# Designing a minibinder against a HIT domain-containing protein

Our target is a HIT domain-containing protein: MQTFLAYARFDLYPVSPGHLLLIPFRHVASFFEATEAEQAALLSLVHDARRLLDEQYAPDGYNIGVNIGAAAGQSVMHLHVHVIPRYQGDMEEPKGGVRGVIPGKRGY

We start from this 74-residue minibinder: QIFQLTPKQMKKVLEALKNQPEVFEEFLELYKKFVEREKEFVGEEGVEETVVIFPGLSPEHAEIIDEIVKELFN

Co-folded model of the target and the binder:
Amino acid sequence: MQTFLAYARFDLYPVSPGHLLLIPFRHVASFFEATEAEQAALLSLVHDARRLLDEQYAPDGYNIGVNIGAAAGQSVMHLHVHVIPRYQGDMEEPKGGVRGVIPGKRGY
Amino acid sequence: QIFQLTPKQMKKVLEALKNQPEVFEEFLELYKKFVEREKEFVGEEGVEETVVIFPGLSPEHAEIIDEIVKELFN
């Protein structure tokens, strides 16, 4: 039984104050290749990240996401879940959220 | 149950654990896994000042490490 399944670190190139990466210890590139236990550990760590970020940064919202494969913009081929705090006014038209992965498709 | 430490602080915790071999071994394994994974994100040299967050130590060992962290950094 593995005791250490995942950890978090602040992104070196944060999109926003408090941008965290959640990272499994085992080398896997894709969320779809993570074990059920690893996925559960990552989800648990999302909750830990929210509590920590709520306390330290008091954001107004969050985007959570994973880039899987080069077509989706994955550049480091080791699974990492982005937790990106959002703050009122941090962009002009935030409506659409993660739809903006294709910029011209964000609005609706 | 989560720890926020820099790699430099993790090394100091390891030094303080020398006389507690089971806790030392668990934390050393965590440290080794962390260093290996960090190579993919920040390269071979790593970043000594970056705060790292991890859960998942056994409750008994986590309590010991929590006391050491308080002694060393508080």

The site spans the target's strands and the loops and helix beside them. The binder's second helix lies across target Phe4, Tyr7 and Phe25, reaching toward Arg9 and a pocket around Ile23, His78 and His80. The binder's second strand pairs with the target backbone at Ala8.

Every structure and every change in binding here comes from a prediction model's assessment of each variant, not from experiment. Each round mutates the incumbent, our best design so far.

## Round 1

We change Phe34 to Arg, Phe41 to Ser and Ser58 to Gly, and the variant ranks far worse. In the incumbent, binder Phe34 rests on target Tyr7, while binder Phe41 fills the pocket formed by target Leu21, Ile23, Val76, His78 and His80. Binder Ser58 has no consistent partner. The variant cannot be placed reliably, so we can only infer that losing the two rings is costly.

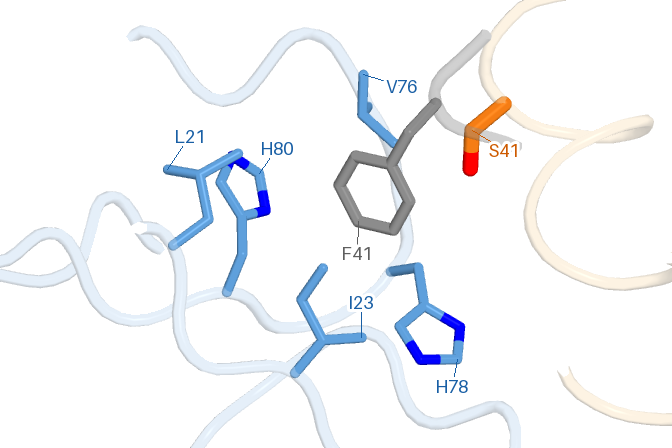
Phe41 to Ser, overlaid on the earlier pose, with the old side chain gray, the new one orange, and target Leu21, Ile23, Val76, His78 and His80 blue. Each close-up shows one of several predicted models, with close polar atoms joined by dashes; some don't hold up in repeat predictions, and the text doesn't count them.

## Round 2

With Lys33 to Glu, Phe41 to Asn and His61 to Leu, the modelled interface deteriorates. Binder position 33 still meets target Phe25, and position 61 remains uninvolved. The clearest difference is that binder Asn41 gives up the pocket and only grazes target Arg9 and Leu12. A small polar amide is probably a poor substitute for buried hydrophobic surface.

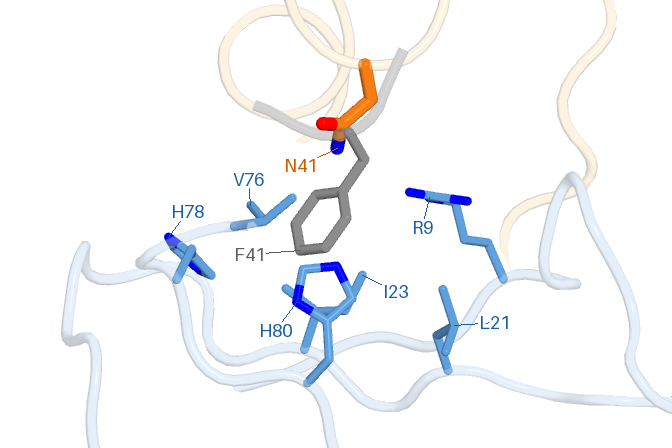
Phe41 to Asn, with target Arg9, Ile23, His78 and His80.

## Round 3

Leu30 to Ile, Arg37 to Ser and Val52 to Arg together rank worse. Binder Ile30 keeps target Phe4 but loses Phe25. Binder Ser37 hydrogen-bonds to target Tyr7, yet cannot reach Phe25 and His78 as arginine did. On the binder's strand, position 52 trades contact with target Tyr7 for a positive charge near target Arg9. Lost reach and repulsion may both contribute.

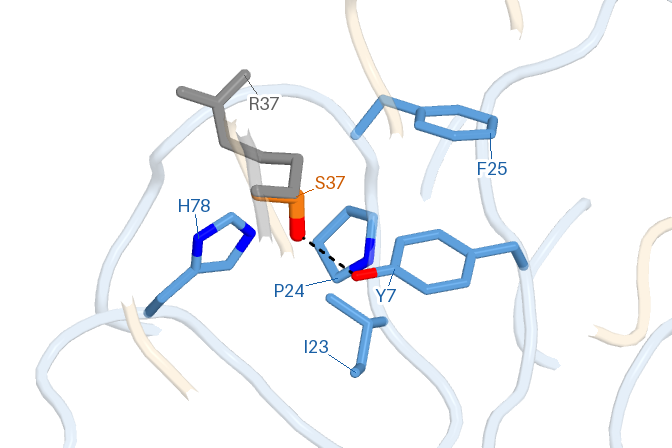
Arg37 to Ser, with target Tyr7, Phe25 and His78.

## Round 4

Next come Leu30 to Phe, Phe34 to Ala and Glu38 to Ala, and the design ranks worse. The prediction gives no dependable arrangement, so consider what is replaced. Binder Leu30 touches target Phe4 and Phe25, and binder Phe34 touches target Tyr7. Binder Glu38 hydrogen-bonds to that tyrosine and forms a salt bridge with target Arg9. Alanine offers neither a ring nor a charge, which plausibly explains the decline.

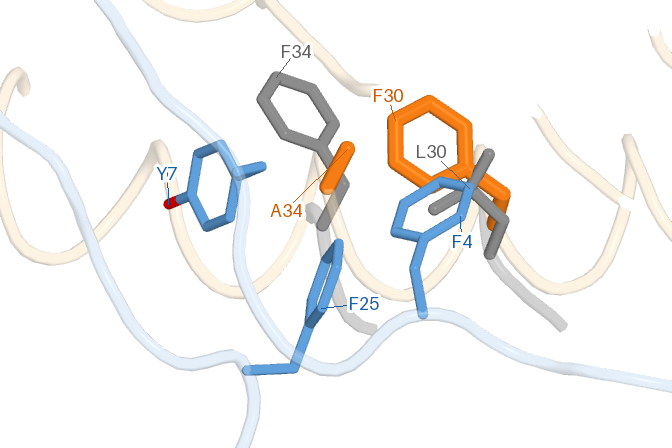
Leu30 to Phe and Phe34 to Ala, with target Phe4, Tyr7 and Phe25.

## Round 5

We change Leu30 to Phe, Arg37 to Lys and Leu57 to Phe, and the modelled interface improves greatly. All three carry forward in a new incumbent.

Both phenylalanines keep the partners the leucines had: target Phe4 and Phe25 for helix position 30, and target Phe4 for loop position 57. Broader rings may suit this aromatic patch. Binder Lys37 lies along target Tyr7, Ile23 and Phe25, hydrogen-bonding to His78 where arginine bonded to the Phe25 backbone. This round alone cannot divide the credit.

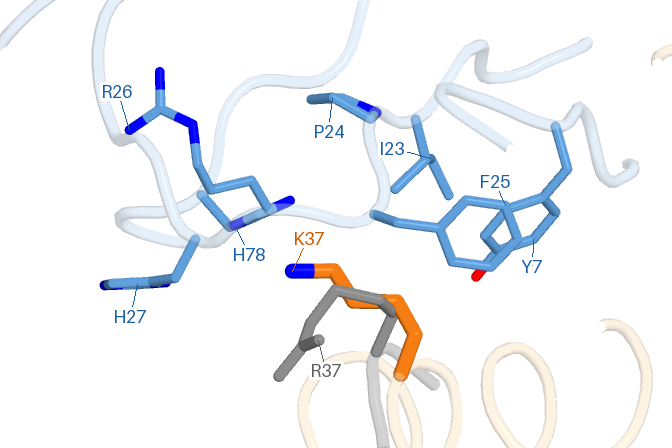
Arg37 to Lys, with target Tyr7, Ile23, Phe25 and His78.

## Round 6

The variant with Phe34 to Met, Val51 to Met and Phe57 to Leu ranks far worse. These positions keep their respective target partners, Tyr7, Phe10 and Phe4, and binder Met34 adds target Phe25. Elsewhere, contacts with target Leu21 and Leu45 disappear. That hardly explains so large a drop, though removing two rings and a strand-favoring valine may loosen the fit.

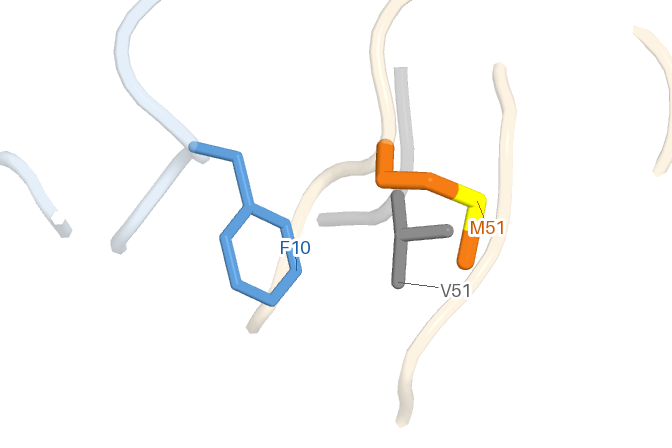
Val51 to Met, beside target Phe10.

## Round 7

Ile2 to Leu, Phe41 to Leu and Thr50 to Leu together rank better, and this becomes the incumbent. Binder position 2 stays against target Asp48. Binder Leu41 holds target Ile23, His78 and His80, without the ring's reach to Leu21 and Val76. In the binder's loop, position 50 exchanges a hydrogen bond to target Arg9 for nonpolar contact with target Leu12, which binder Val42 also meets. Covering that leucine may help, as may an easier fit in the pocket.

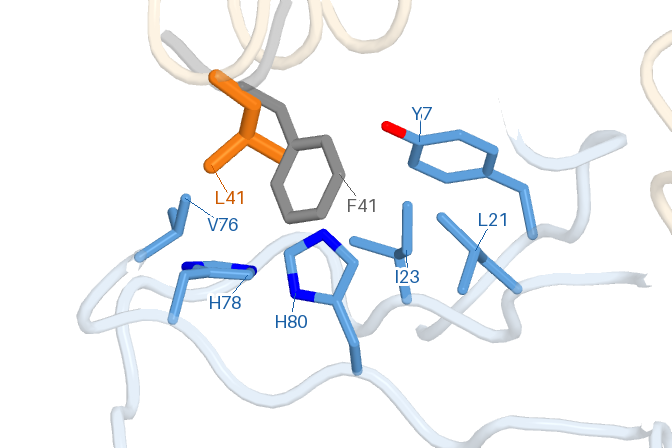
Phe41 to Leu, with target Leu21, Ile23, Val76, His78 and His80.

## Round 8

After Gly46 to Arg, Leu50 to Val and Gly56 to Ile, the modelled interface deteriorates. Binder Arg46 gains target Leu12 and a hydrogen bond to Tyr13, and binder Val50 touches target Arg9 as well as Leu12. Binder position 56 loses a faint contact with target Phe4, and neighboring Pro55 leaves target Leu45. These mixed changes give no clear explanation; perhaps the glycines allow backbone shapes that larger residues resist.

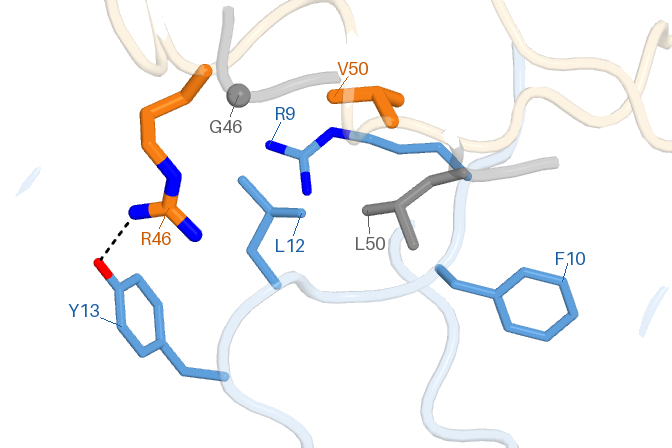
Leu50 to Val and Gly46 to Arg, with target Arg9, Leu12 and Tyr13.

## Round 9

Now we try Lys33 to Val, Ile53 to Leu and Pro55 to Ile, and the result ranks far worse. Binder Ile53 makes a backbone hydrogen bond with target Ala8 and nestles against Leu52. Leucine loses both and merely brushes target Tyr7. Binder position 55 lets go of target Leu45, while position 33 retains target Phe25. Disrupted strand pairing is a likely cause, since isoleucine, branched next to the backbone, favors strands more than leucine does.

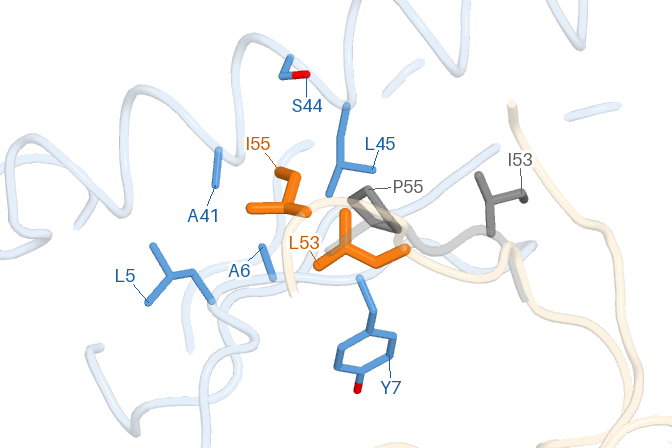
Ile53 to Leu and Pro55 to Ile, with the old binder overlaid on the new pose, near target Tyr7, Ala41, Ser44 and Leu45.

## Round 10

With Leu41 to Gln, Val42 to Glu and Ile53 to Tyr, the modelled interface deteriorates sharply. Polar Gln41 on the binder only skims the pocket that leucine occupied. Binder Tyr53, perhaps too bulky, loses target Ala8 and Leu52. Binder Glu42 swaps contact with target Leu12 for a salt bridge to Arg9, which evidently does not compensate.

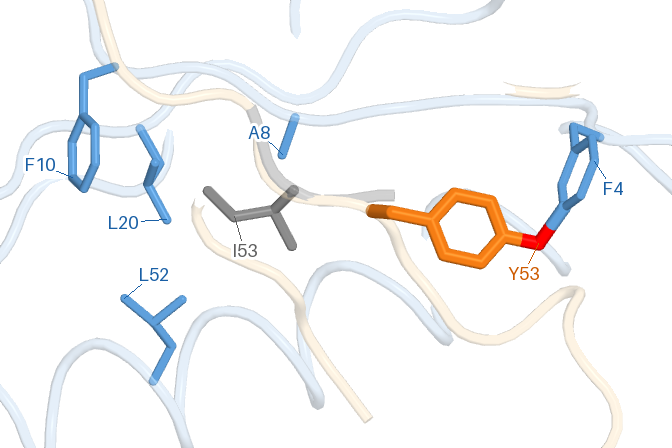
Ile53 to Tyr, with target Ala8, Phe10, Leu20 and Leu52.

## Round 11

A single mutation, Pro55 to Ser, ranks better and joins the incumbent. Proline in this binder loop leans on target Leu45, whereas serine just grazes target Phe4. Meanwhile, binder Phe30 picks up target Tyr7. A freer loop may let the helix settle, but that same ring contact appears in the three preceding rejected variants, so it is not a sufficient explanation.

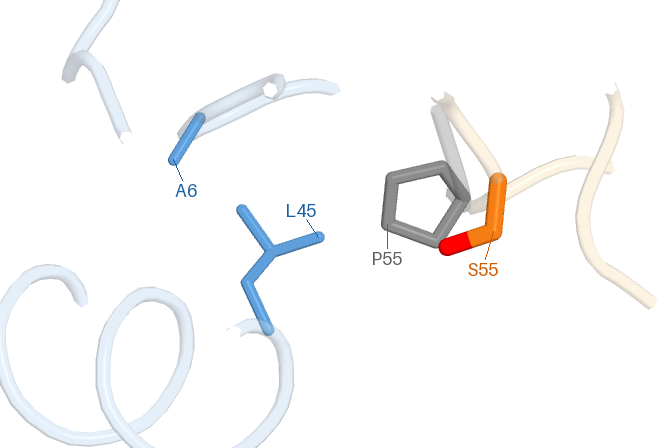
Pro55 to Ser, with target Ala6 and Leu45.

## Round 12

Glu22 to Lys, Phe30 to Leu and Glu49 to Asp give a design that ranks worse. Binder positions 22 and 49 have little or no contact before or after. Binder Leu30 keeps target Phe4 and Phe25 but loses Tyr7, and binder Glu26 and Glu29 both leave target Phe4. The missing ring is the natural suspect, although this combination does not isolate it.

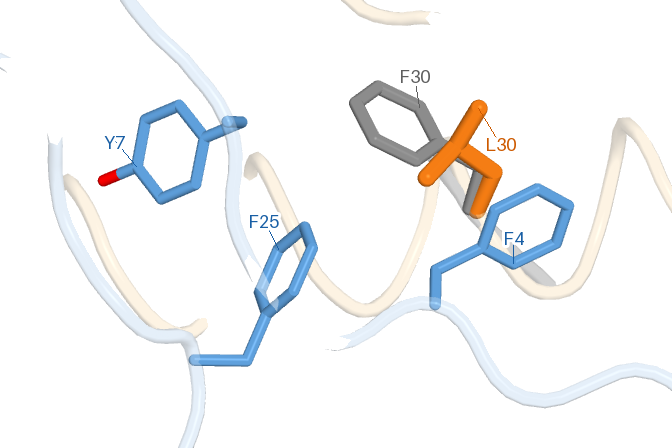
Phe30 to Leu, with target Phe4, Tyr7 and Phe25.

## Round 13

We change Gln4 to Leu, Phe30 to Tyr and Lys33 to Trp, and the variant ranks far worse. Binder position 4 trades a hydrogen bond to target Gln56 for contact with Leu52. Binder Tyr30 loses target Tyr7, and binder Trp33 lacks lysine's hydrogen bond to the target Phe4 backbone. Binder Lys37 also separates from target Phe25. The larger aromatics may crowd this patch and displace its polar contacts.

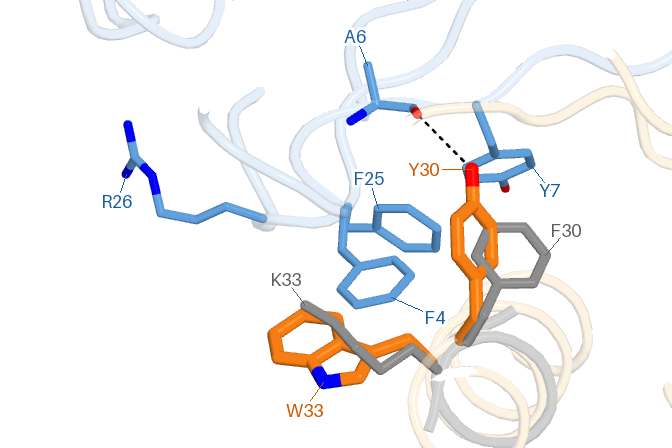
Phe30 to Tyr and Lys33 to Trp, with target Phe4, Tyr7 and Phe25.

## Round 14

After Phe34 to Glu, Glu38 to Arg and Leu41 to Lys, the modelled interface deteriorates severely. No trustworthy placement emerges, so we reason from the incumbent. The mutations remove a ring from target Tyr7, turn the salt-bridge partner of target Arg9 positive, and put a charge where leucine meets target Ile23. Any of these could hurt.

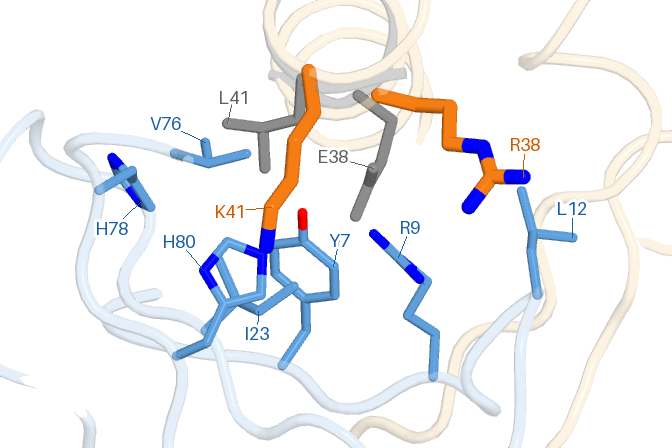
Leu41 to Lys and Glu38 to Arg, overlaid on the earlier pose, with target Tyr7, Arg9, Ile23, His78 and His80.

## Round 15

On its own, Phe34 to Ile ranks worse. Isoleucine still touches target Tyr7 and even adds Phe25, but binder Phe30 loses target Tyr7 and binder Glu29 loses target Phe4. Hydrophobicity alone seems insufficient here. The flat ring may help seat the neighboring helix turns, which would also fit the methionine variant in round 6.

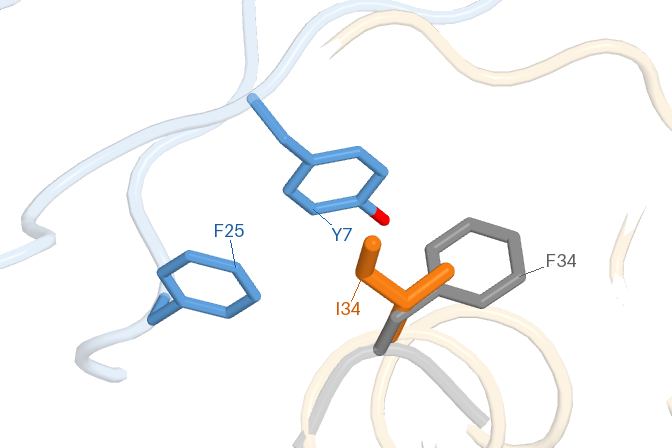
Phe34 to Ile, with target Tyr7 and Phe25.

## Round 16

When we change only Leu41 to Phe, the modelled interface deteriorates. The ring keeps target Ile23, His78 and His80 and adds Val76, so the contacts do not account for the result. Leucine may simply match the pocket's shape better, suggesting that it contributes to the gain in round 7.

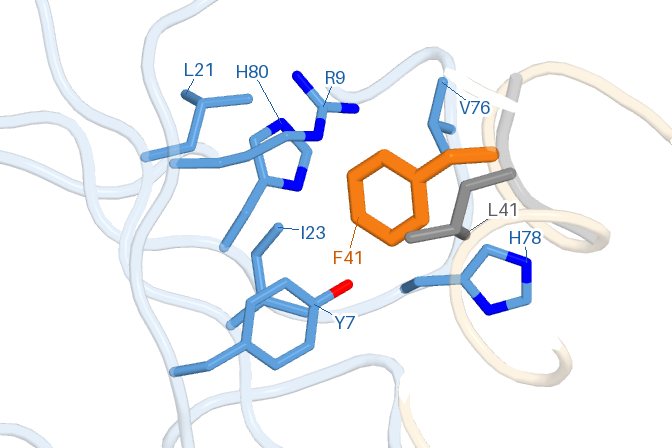
Leu41 to Phe, with target Ile23, Val76, His78 and His80.

## Round 17

Combining Leu2 to Phe, Leu41 to Phe and Gly46 to Ser ranks worse. Binder Phe2 adds target Leu52, binder Phe41 adds target Leu21 and Val76, and position 46 loses a marginal touch on target Leu12. Binder Lys37 shifts, giving up its hydrogen bond to the target Phe25 backbone. Again, reaching more of the pocket does not ensure better predicted binding.

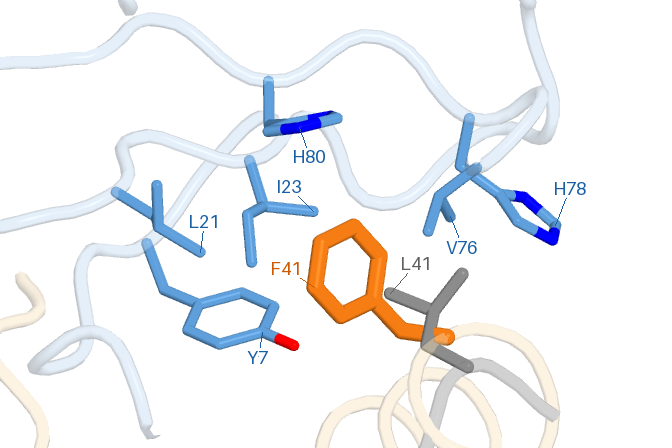
Leu41 to Phe, with target Leu21, Ile23, Val76, His78 and His80.

## Round 18

With Phe30 to Leu alone, the design ranks worse. Leucine retains target Phe4 and Phe25 but misses Tyr7. Binder Gln4 loses its hydrogen bond to target Gln56 and binder Glu29 leaves target Phe4, although binder Ser55 gains a bond to target Asp48. This isolates the preference for phenylalanine suspected in round 12, probably because its ring spans the aromatic patch better.

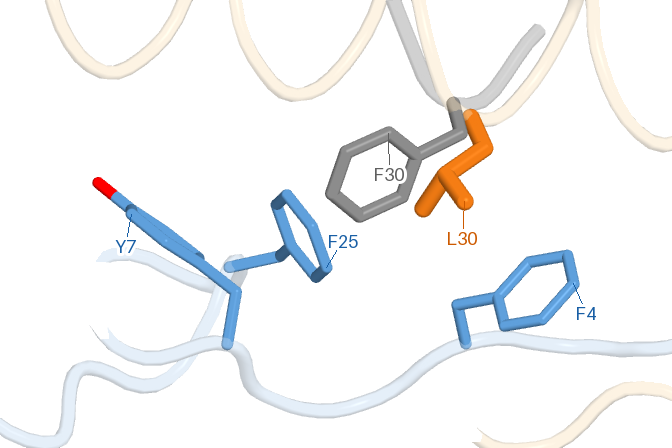
Phe30 to Leu, beside target Phe4, Tyr7 and Phe25.

## What this target wants

The best design overall comes from round 11: QLFQLTPKQMKKVLEALKNQPEVFEEFLEFYKKFVEKEKELVGEEGVEELVVIFSGFSPEHAEIIDEIVKELFN

It carries Ile2 to Leu, Leu30 to Phe, Arg37 to Lys, Phe41 to Leu, Thr50 to Leu, Pro55 to Ser and Leu57 to Phe. It ranks far better than the start, with a confidently predicted interface.

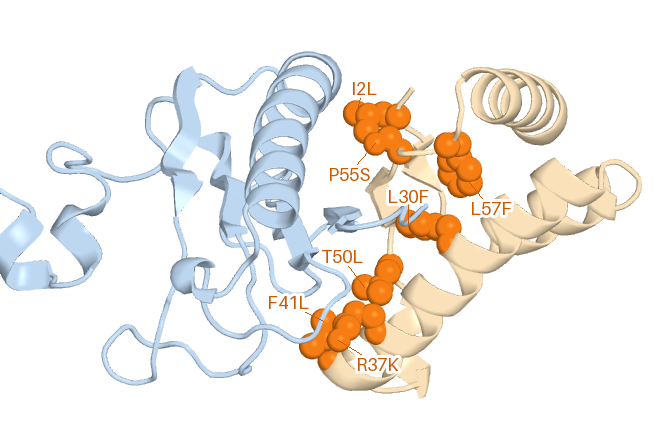
The final complex, with the target pale blue, the binder pale orange and side chains that differ from the start as orange spheres.

The predictions favor phenylalanines at binder positions 30 and 34, against the patch formed by target Phe4, Tyr7 and Phe25. They favor leucine at 41, in the pocket of target Ile23, His78 and His80, and serine over proline at loop position 55. Single mutations support each of these choices.

With less certainty, because the mutations came in groups, they favor binder Phe57 on target Phe4, binder Leu50 on target Leu12, and long lysines at 33 and 37 that reach the target backbone. They also favor an acidic binder Glu38 facing target Tyr7 and Arg9, and strand-forming binder Val51 and Ile53 paired with target Phe10 and Ala8.

They disfavor designs with polar or charged residues at binder position 41, positive charge beside target Arg9, bulkier aromatics at binder positions 30 and 33, or substitutions that break the strand pairing. Throughout, the predictions reward a suitable shape more reliably than extra contacts.